Substitutions in a nanobody against a DUF3833 family protein

The target is a DUF3833 family protein from Bradyrhizobium.

Target sequence: MDADTDTVVLTETYTFDDGHSDTLRWTIHKLGDGQYTGHENRLDGEATGEQAGCAFHWTYTRDTPQGDGKSFKLNFDDWFYAIDDRACIVRGSAGRAGIPFATAHVTYRRV

Starting nanobody: EVQLVESGGGLVQPGRSLTLSCAASGFTFSSSDMGWYRQAPGKQRELVAAINGGRADYADSVKGRFTISRDNAKNSIYLQMNSLRPEDTALYYCARMRMIRIQHLRIVWGQGTQVTVSS

All structures and outcomes here are computed predictions rather than measurements, and real binding may differ.

The binder substitution R98->H appears beneficial to predicted binding. Neither side chain at this CDR3 position keeps a steady hold on the target. Further along the loop, Q103 trades a backbone hydrogen bond to target R62 for a hydrogen bond to target Y60, and R106 moves from target Q66 to target H20. The benefit may therefore come indirectly, through loop shape. This mutant becomes the current lead.

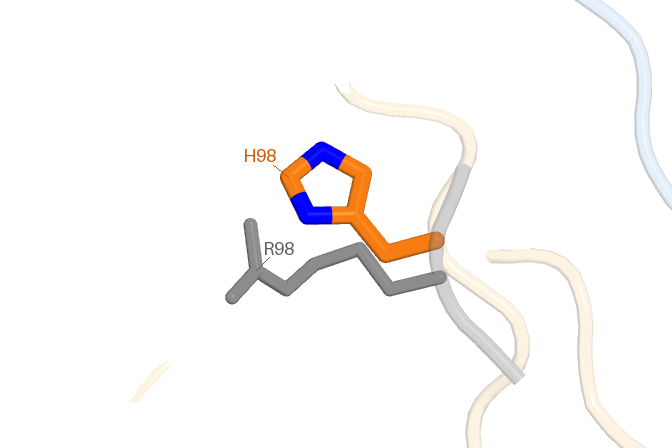
R98->H, with the old side chain gray and the new one orange; target residues, blue in close-ups, are too distant to appear here. In every panel, a dashed line is a polar contact in that particular model; the description keeps to bonds found in a majority of the models.

The Q103->M/R106->Y mutant is predicted to bind far less strongly. In the lead's CDR3, Q103 hydrogen-bonds to target W26 and Y60, while R106 forms a salt bridge with target D18. Methionine lacks the amide and tyrosine the charge, so either loss could matter. The mutant cannot be placed reliably on the target and is dropped.

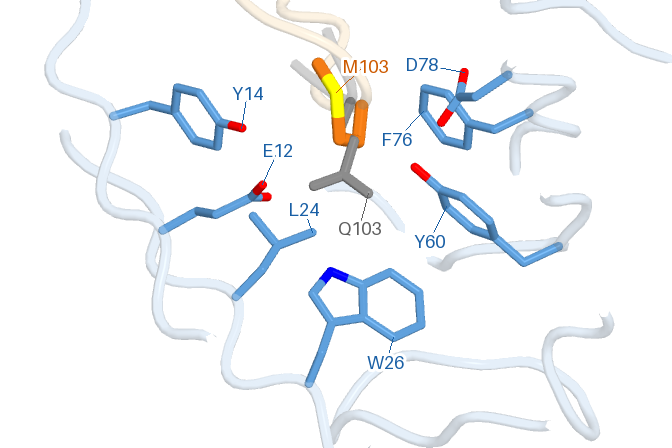
Q103->M among target residues including L24, W26 and Y60.

Against the target, H104->L is expected to perform far worse than the current lead. In CDR3, H104 hydrogen-bonds to target E12 and D22 and rests against target Y14 and L24. Leucine offers those carboxylates no polar partner, a plausible cause, although there is no dependable model of the mutant complex to check.

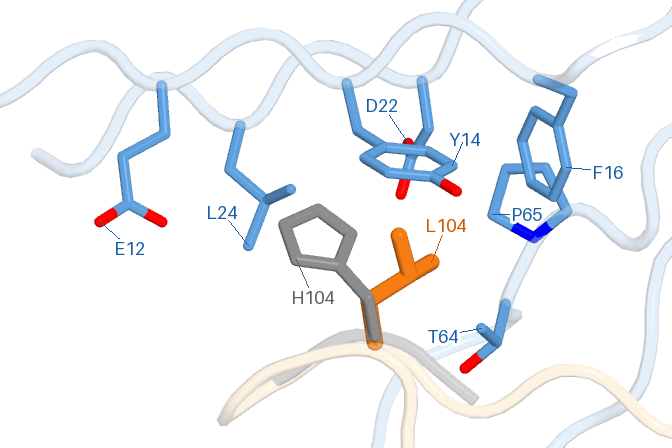
H104->L beside target E12, Y14, D22 and L24.

For L105->F, the computed verdict is a severely impaired binder. This CDR3 leucine sits against target L74 and F101, with its backbone hydrogen-bonded to target Q66. Phenylalanine is also hydrophobic, but larger and flatter. No clear binding mode emerges, perhaps because the ring does not fit the space.

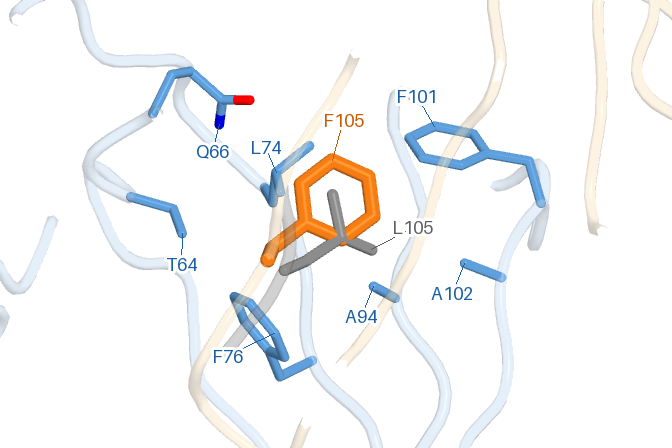
L105->F near target Q66, L74, F76 and F101.

Following R101->K/R106->H, predicted binding is sharply reduced. Both CDR3 arginines combine a salt bridge with aromatic packing: R101 with target E12 and Y14, and R106 with target D18 and F16. Lysine keeps the charge but loses the flat guanidinium group, while histidine is shorter and mostly neutral. The mutant's placement is uncertain, and the two effects cannot be separated.

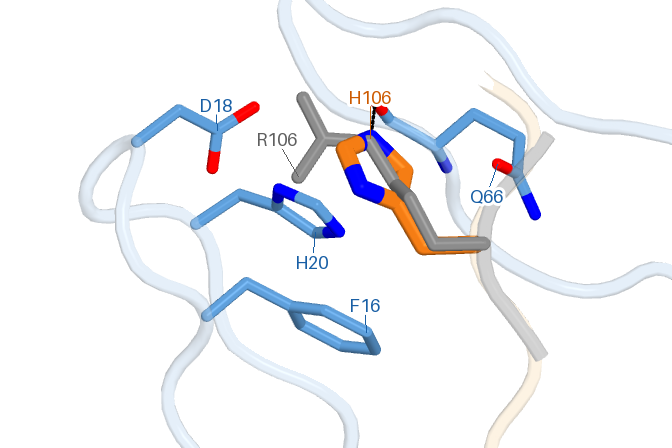
R106->H with target F16, D18, H20 and Q66.

Compared with the current lead, A50->W/I102->F ranks far lower for predicted binding. A50 in CDR2 only grazes target I99 and F101, while I102 in CDR3 lies against target V90, A104 and V106. Either new ring might crowd the interface, but the model finds no convincing arrangement to show which.

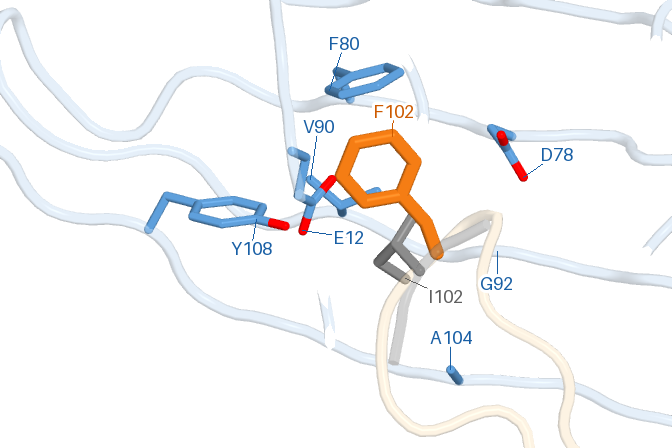
I102->F among target residues including D78, V90, G92 and A104.

D33->Y appears highly detrimental to modelled binding. D33 in CDR1 touches target F101 and A102. A nearby aromatic ring does not guarantee room for another, and tyrosine may be too bulky here, though its contacts remain unresolved.

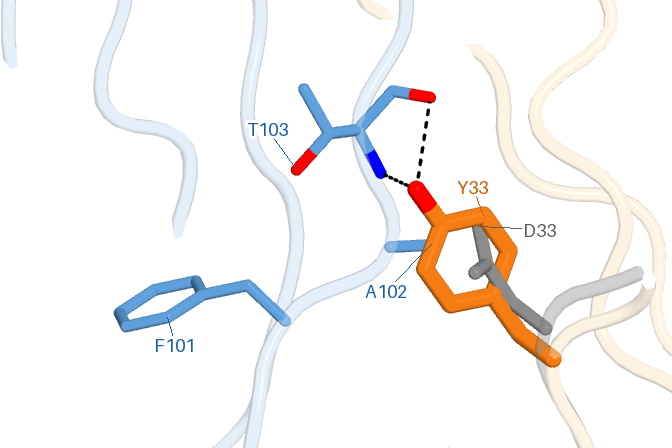
D33->Y next to target F101, A102 and T103.

The R101->L mutant is expected to bind much less strongly. Leucine cannot reproduce this CDR3 arginine's salt bridge to target E12, and whether it still reaches target Y14 is unknown, since no trustworthy complex results. The lost charge pair probably contributes.

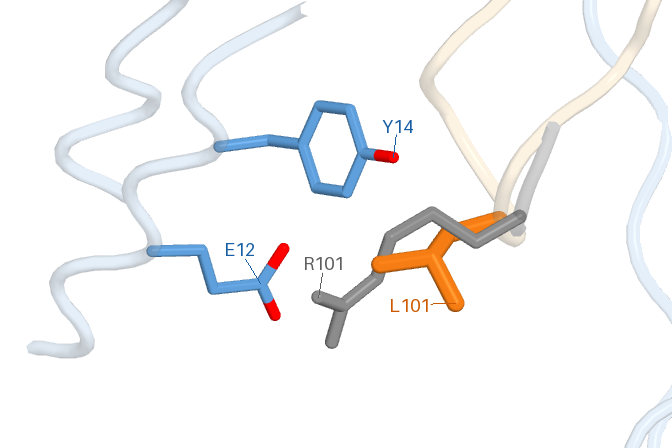
R101->L with target E12 and Y14.

In the predictions, I100->W performs worse than the current lead. I100 in CDR3 contacts target Y14 and F16, whereas tryptophan keeps only F16. Binder R106 also leaves target H20 and hydrogen-bonds to the backbone of target Q66. The large indole seems to shift the loop without improving its fit.

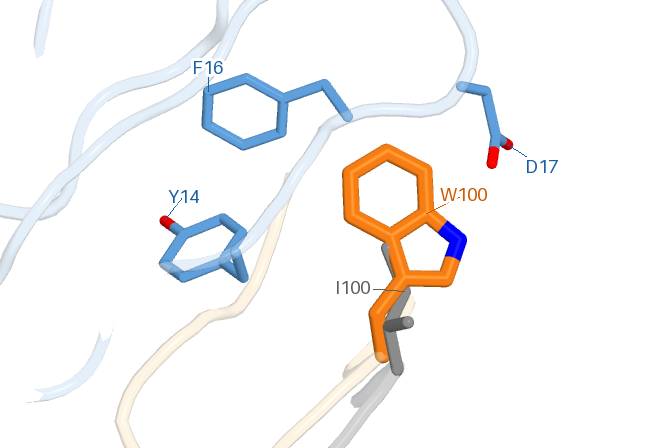
I100->W alongside target Y14, F16 and D17.

The predicted verdict on Y58->I/R101->M is an impaired binder. Position 58 in CDR2 merely brushes target I99 with either side chain. M101 in CDR3 preserves the packing against target Y14 but loses the salt bridge to target E12. That loss is the likelier cause, although this pair does not isolate it.

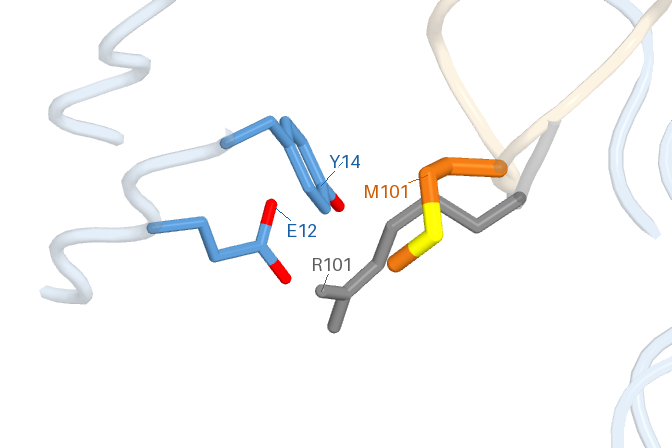
R101->M with target E12 and Y14.

Following M97->Q, predicted binding is enhanced. Both side chains at this CDR3 position lean on target F101, so the direct contact does not explain the gain. Elsewhere, binder Q103 gains a hydrogen bond to target D78, I102 reaches target G92 and H104 packs against target E12, while I100 lets go of target Y14 and F16. The loop may be seated better overall. The current lead now carries R98->H/M97->Q.

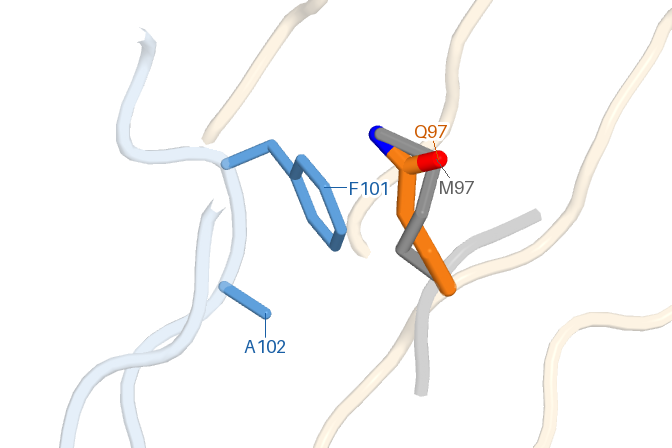
M97->Q beside target F101 and A102.

Set against this lead, Y58->M/M99->Y ranks far lower for computed binding. Position 58 in CDR2 still hardly meets target I99. In CDR3, Y99 retains methionine's contacts with target F76, G92 to A94 and A102 to A104, and adds a hydrogen bond to target D78. Binder Q103, however, loses its own bond to that aspartate. The contacts do not readily explain so large a drop, though a rigid ring may suit this surface less well than flexible methionine.

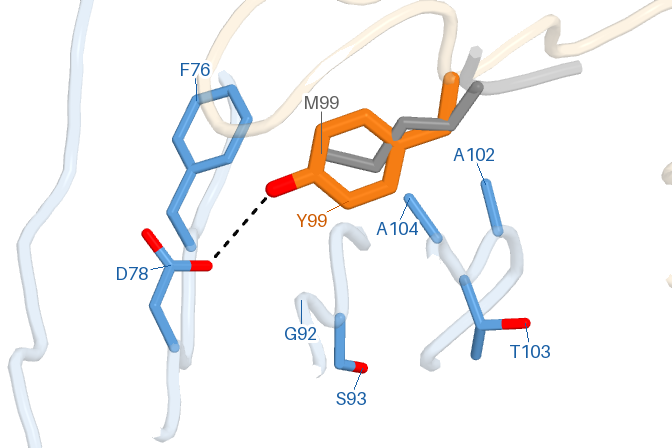
M99->Y among target residues including F76, D78, G92 and A104.

Q103->I is predicted to perform far worse than the current lead. Here the CDR3 glutamine hydrogen-bonds to target W26, Y60 and D78 and touches target L24. Isoleucine's branched, nonpolar side chain can make none of those bonds, and the mutant has no well-defined position on the target. Together with the earlier methionine mutant, this suggests that the site needs a polar group.

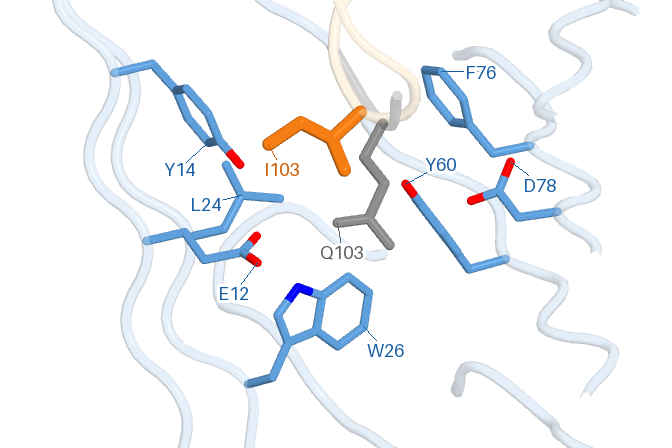
Q103->I near target L24, W26, Y60 and D78.

For D57->N/I102->P, the modelled verdict is an improved binder. In CDR2, D57 rests on target I99, whereas N57 hydrogen-bonds to the backbone of target P100. In CDR3, P102 keeps isoleucine's contacts with target V90, G92 and V106 and may stiffen the loop. Binder D33 and N52 gain hydrogen bonds to target T103, while Q103 loses its bond to target D78 and H104 its bond to target D22. Neither substitution can be credited alone, and both pass into the current lead.

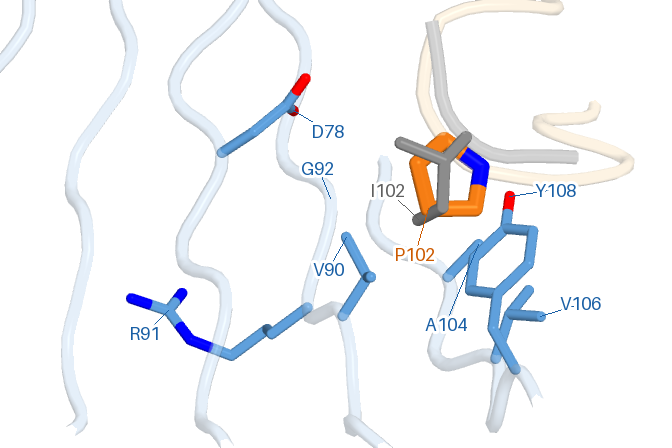
I102->P among target residues including V90, G92 and V106.

Following R101->G/L105->F, both in CDR3, expected binding is greatly reduced. Glycine removes the arginine's salt bridge to target E12 and its hydrogen bond to the backbone of target T13. Phenylalanine replaces the leucine lying against target L74 and F101. No reliable complex is obtained, as with L105->F alone in an earlier lead, so the ring may be enough to explain the result.

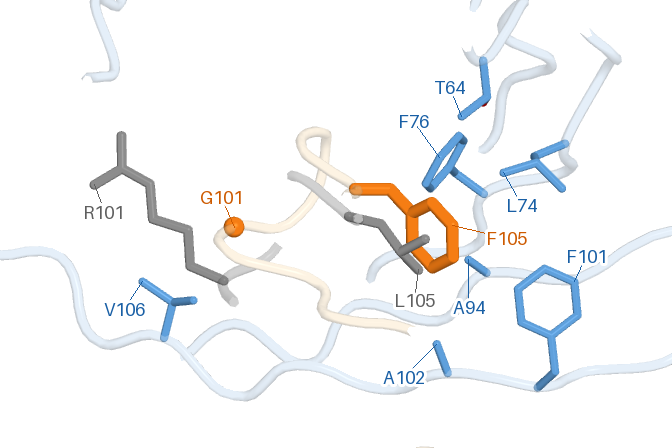
R101->G/L105->F, with target residues including L74, F76 and F101.

Relative to the current lead, Q97->M/R101->G ranks lower for predicted binding. Restoring methionine in CDR3 keeps the contact with target F101, but G101 gives up target E12 and T13 and only skims target Y14. Binder Q103 also loses a hydrogen bond to target E12. Both undoing a favorable substitution and removing the charge may contribute, and the lead stands.

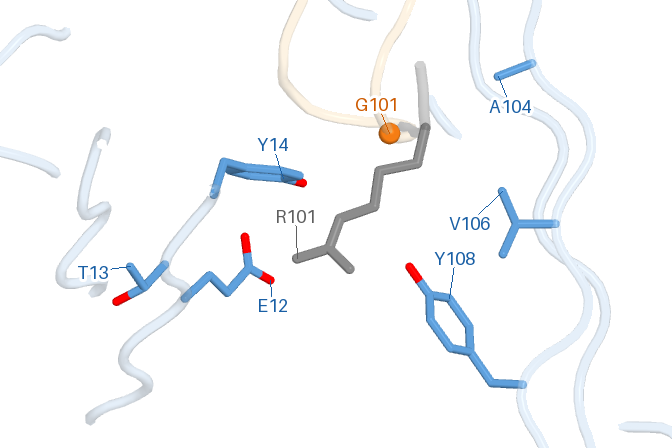
R101->G near target E12, T13 and Y14.

The best design overall carries D57->N/M97->Q/R98->H/I102->P. Its predicted binding is far better than that of the starting nanobody, with moderate confidence in the modelled interface.

Final nanobody: EVQLVESGGGLVQPGRSLTLSCAASGFTFSSSDMGWYRQAPGKQRELVAAINGGRANYADSVKGRFTISRDNAKNSIYLQMNSLRPEDTALYYCARQHMIRPQHLRIVWGQGTQVTVSS

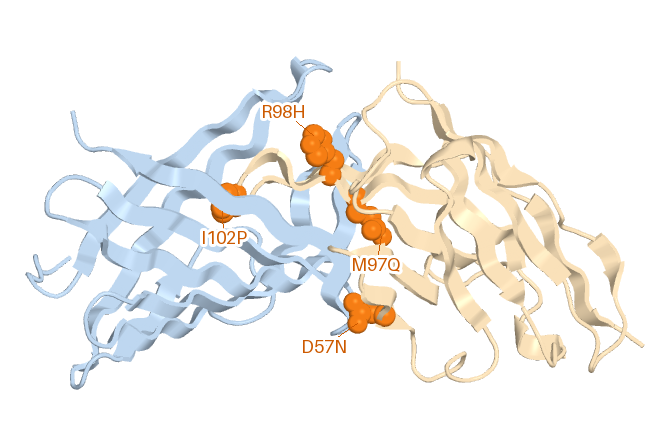
The whole final complex, with the target pale blue, the binder pale orange and side chains that differ from the start as orange spheres.

The predictions favor a binder whose CDR3 lies across the target's strands with closely fitted nonpolar side chains. Flexible M99 covers the patch around target G92 and A104, compact P102 meets target V90 and V106, and aliphatic L105 sits against target L74 and F101. Polar residues lie between them. Position 101 favors arginine opposite target E12, position 103 a glutamine that can hydrogen-bond to target W26 and Y60, and position 104 histidine over leucine. Binder R106 pairs with target D17 and D18, although it was only ever replaced alongside another residue.

Around this core, binder Y37, I107 and W109 gather on target F72, the backbones of binder L105 and I107 hold target Q66, and binder D33, L47, A50 and N52 surround target F101. The predicted gains come from glutamine at 97 and histidine at 98, near the base of CDR3, and from asparagine at 57 together with proline at 102. The predictions disfavor stripping charge or hydrogen-bonding groups from binder positions 101, 103 and 104, and adding bulky aromatic rings at 33, 100 and 105. Rings at 50, 99, 102 and 106 also look unfavorable, on the weaker evidence of paired substitutions.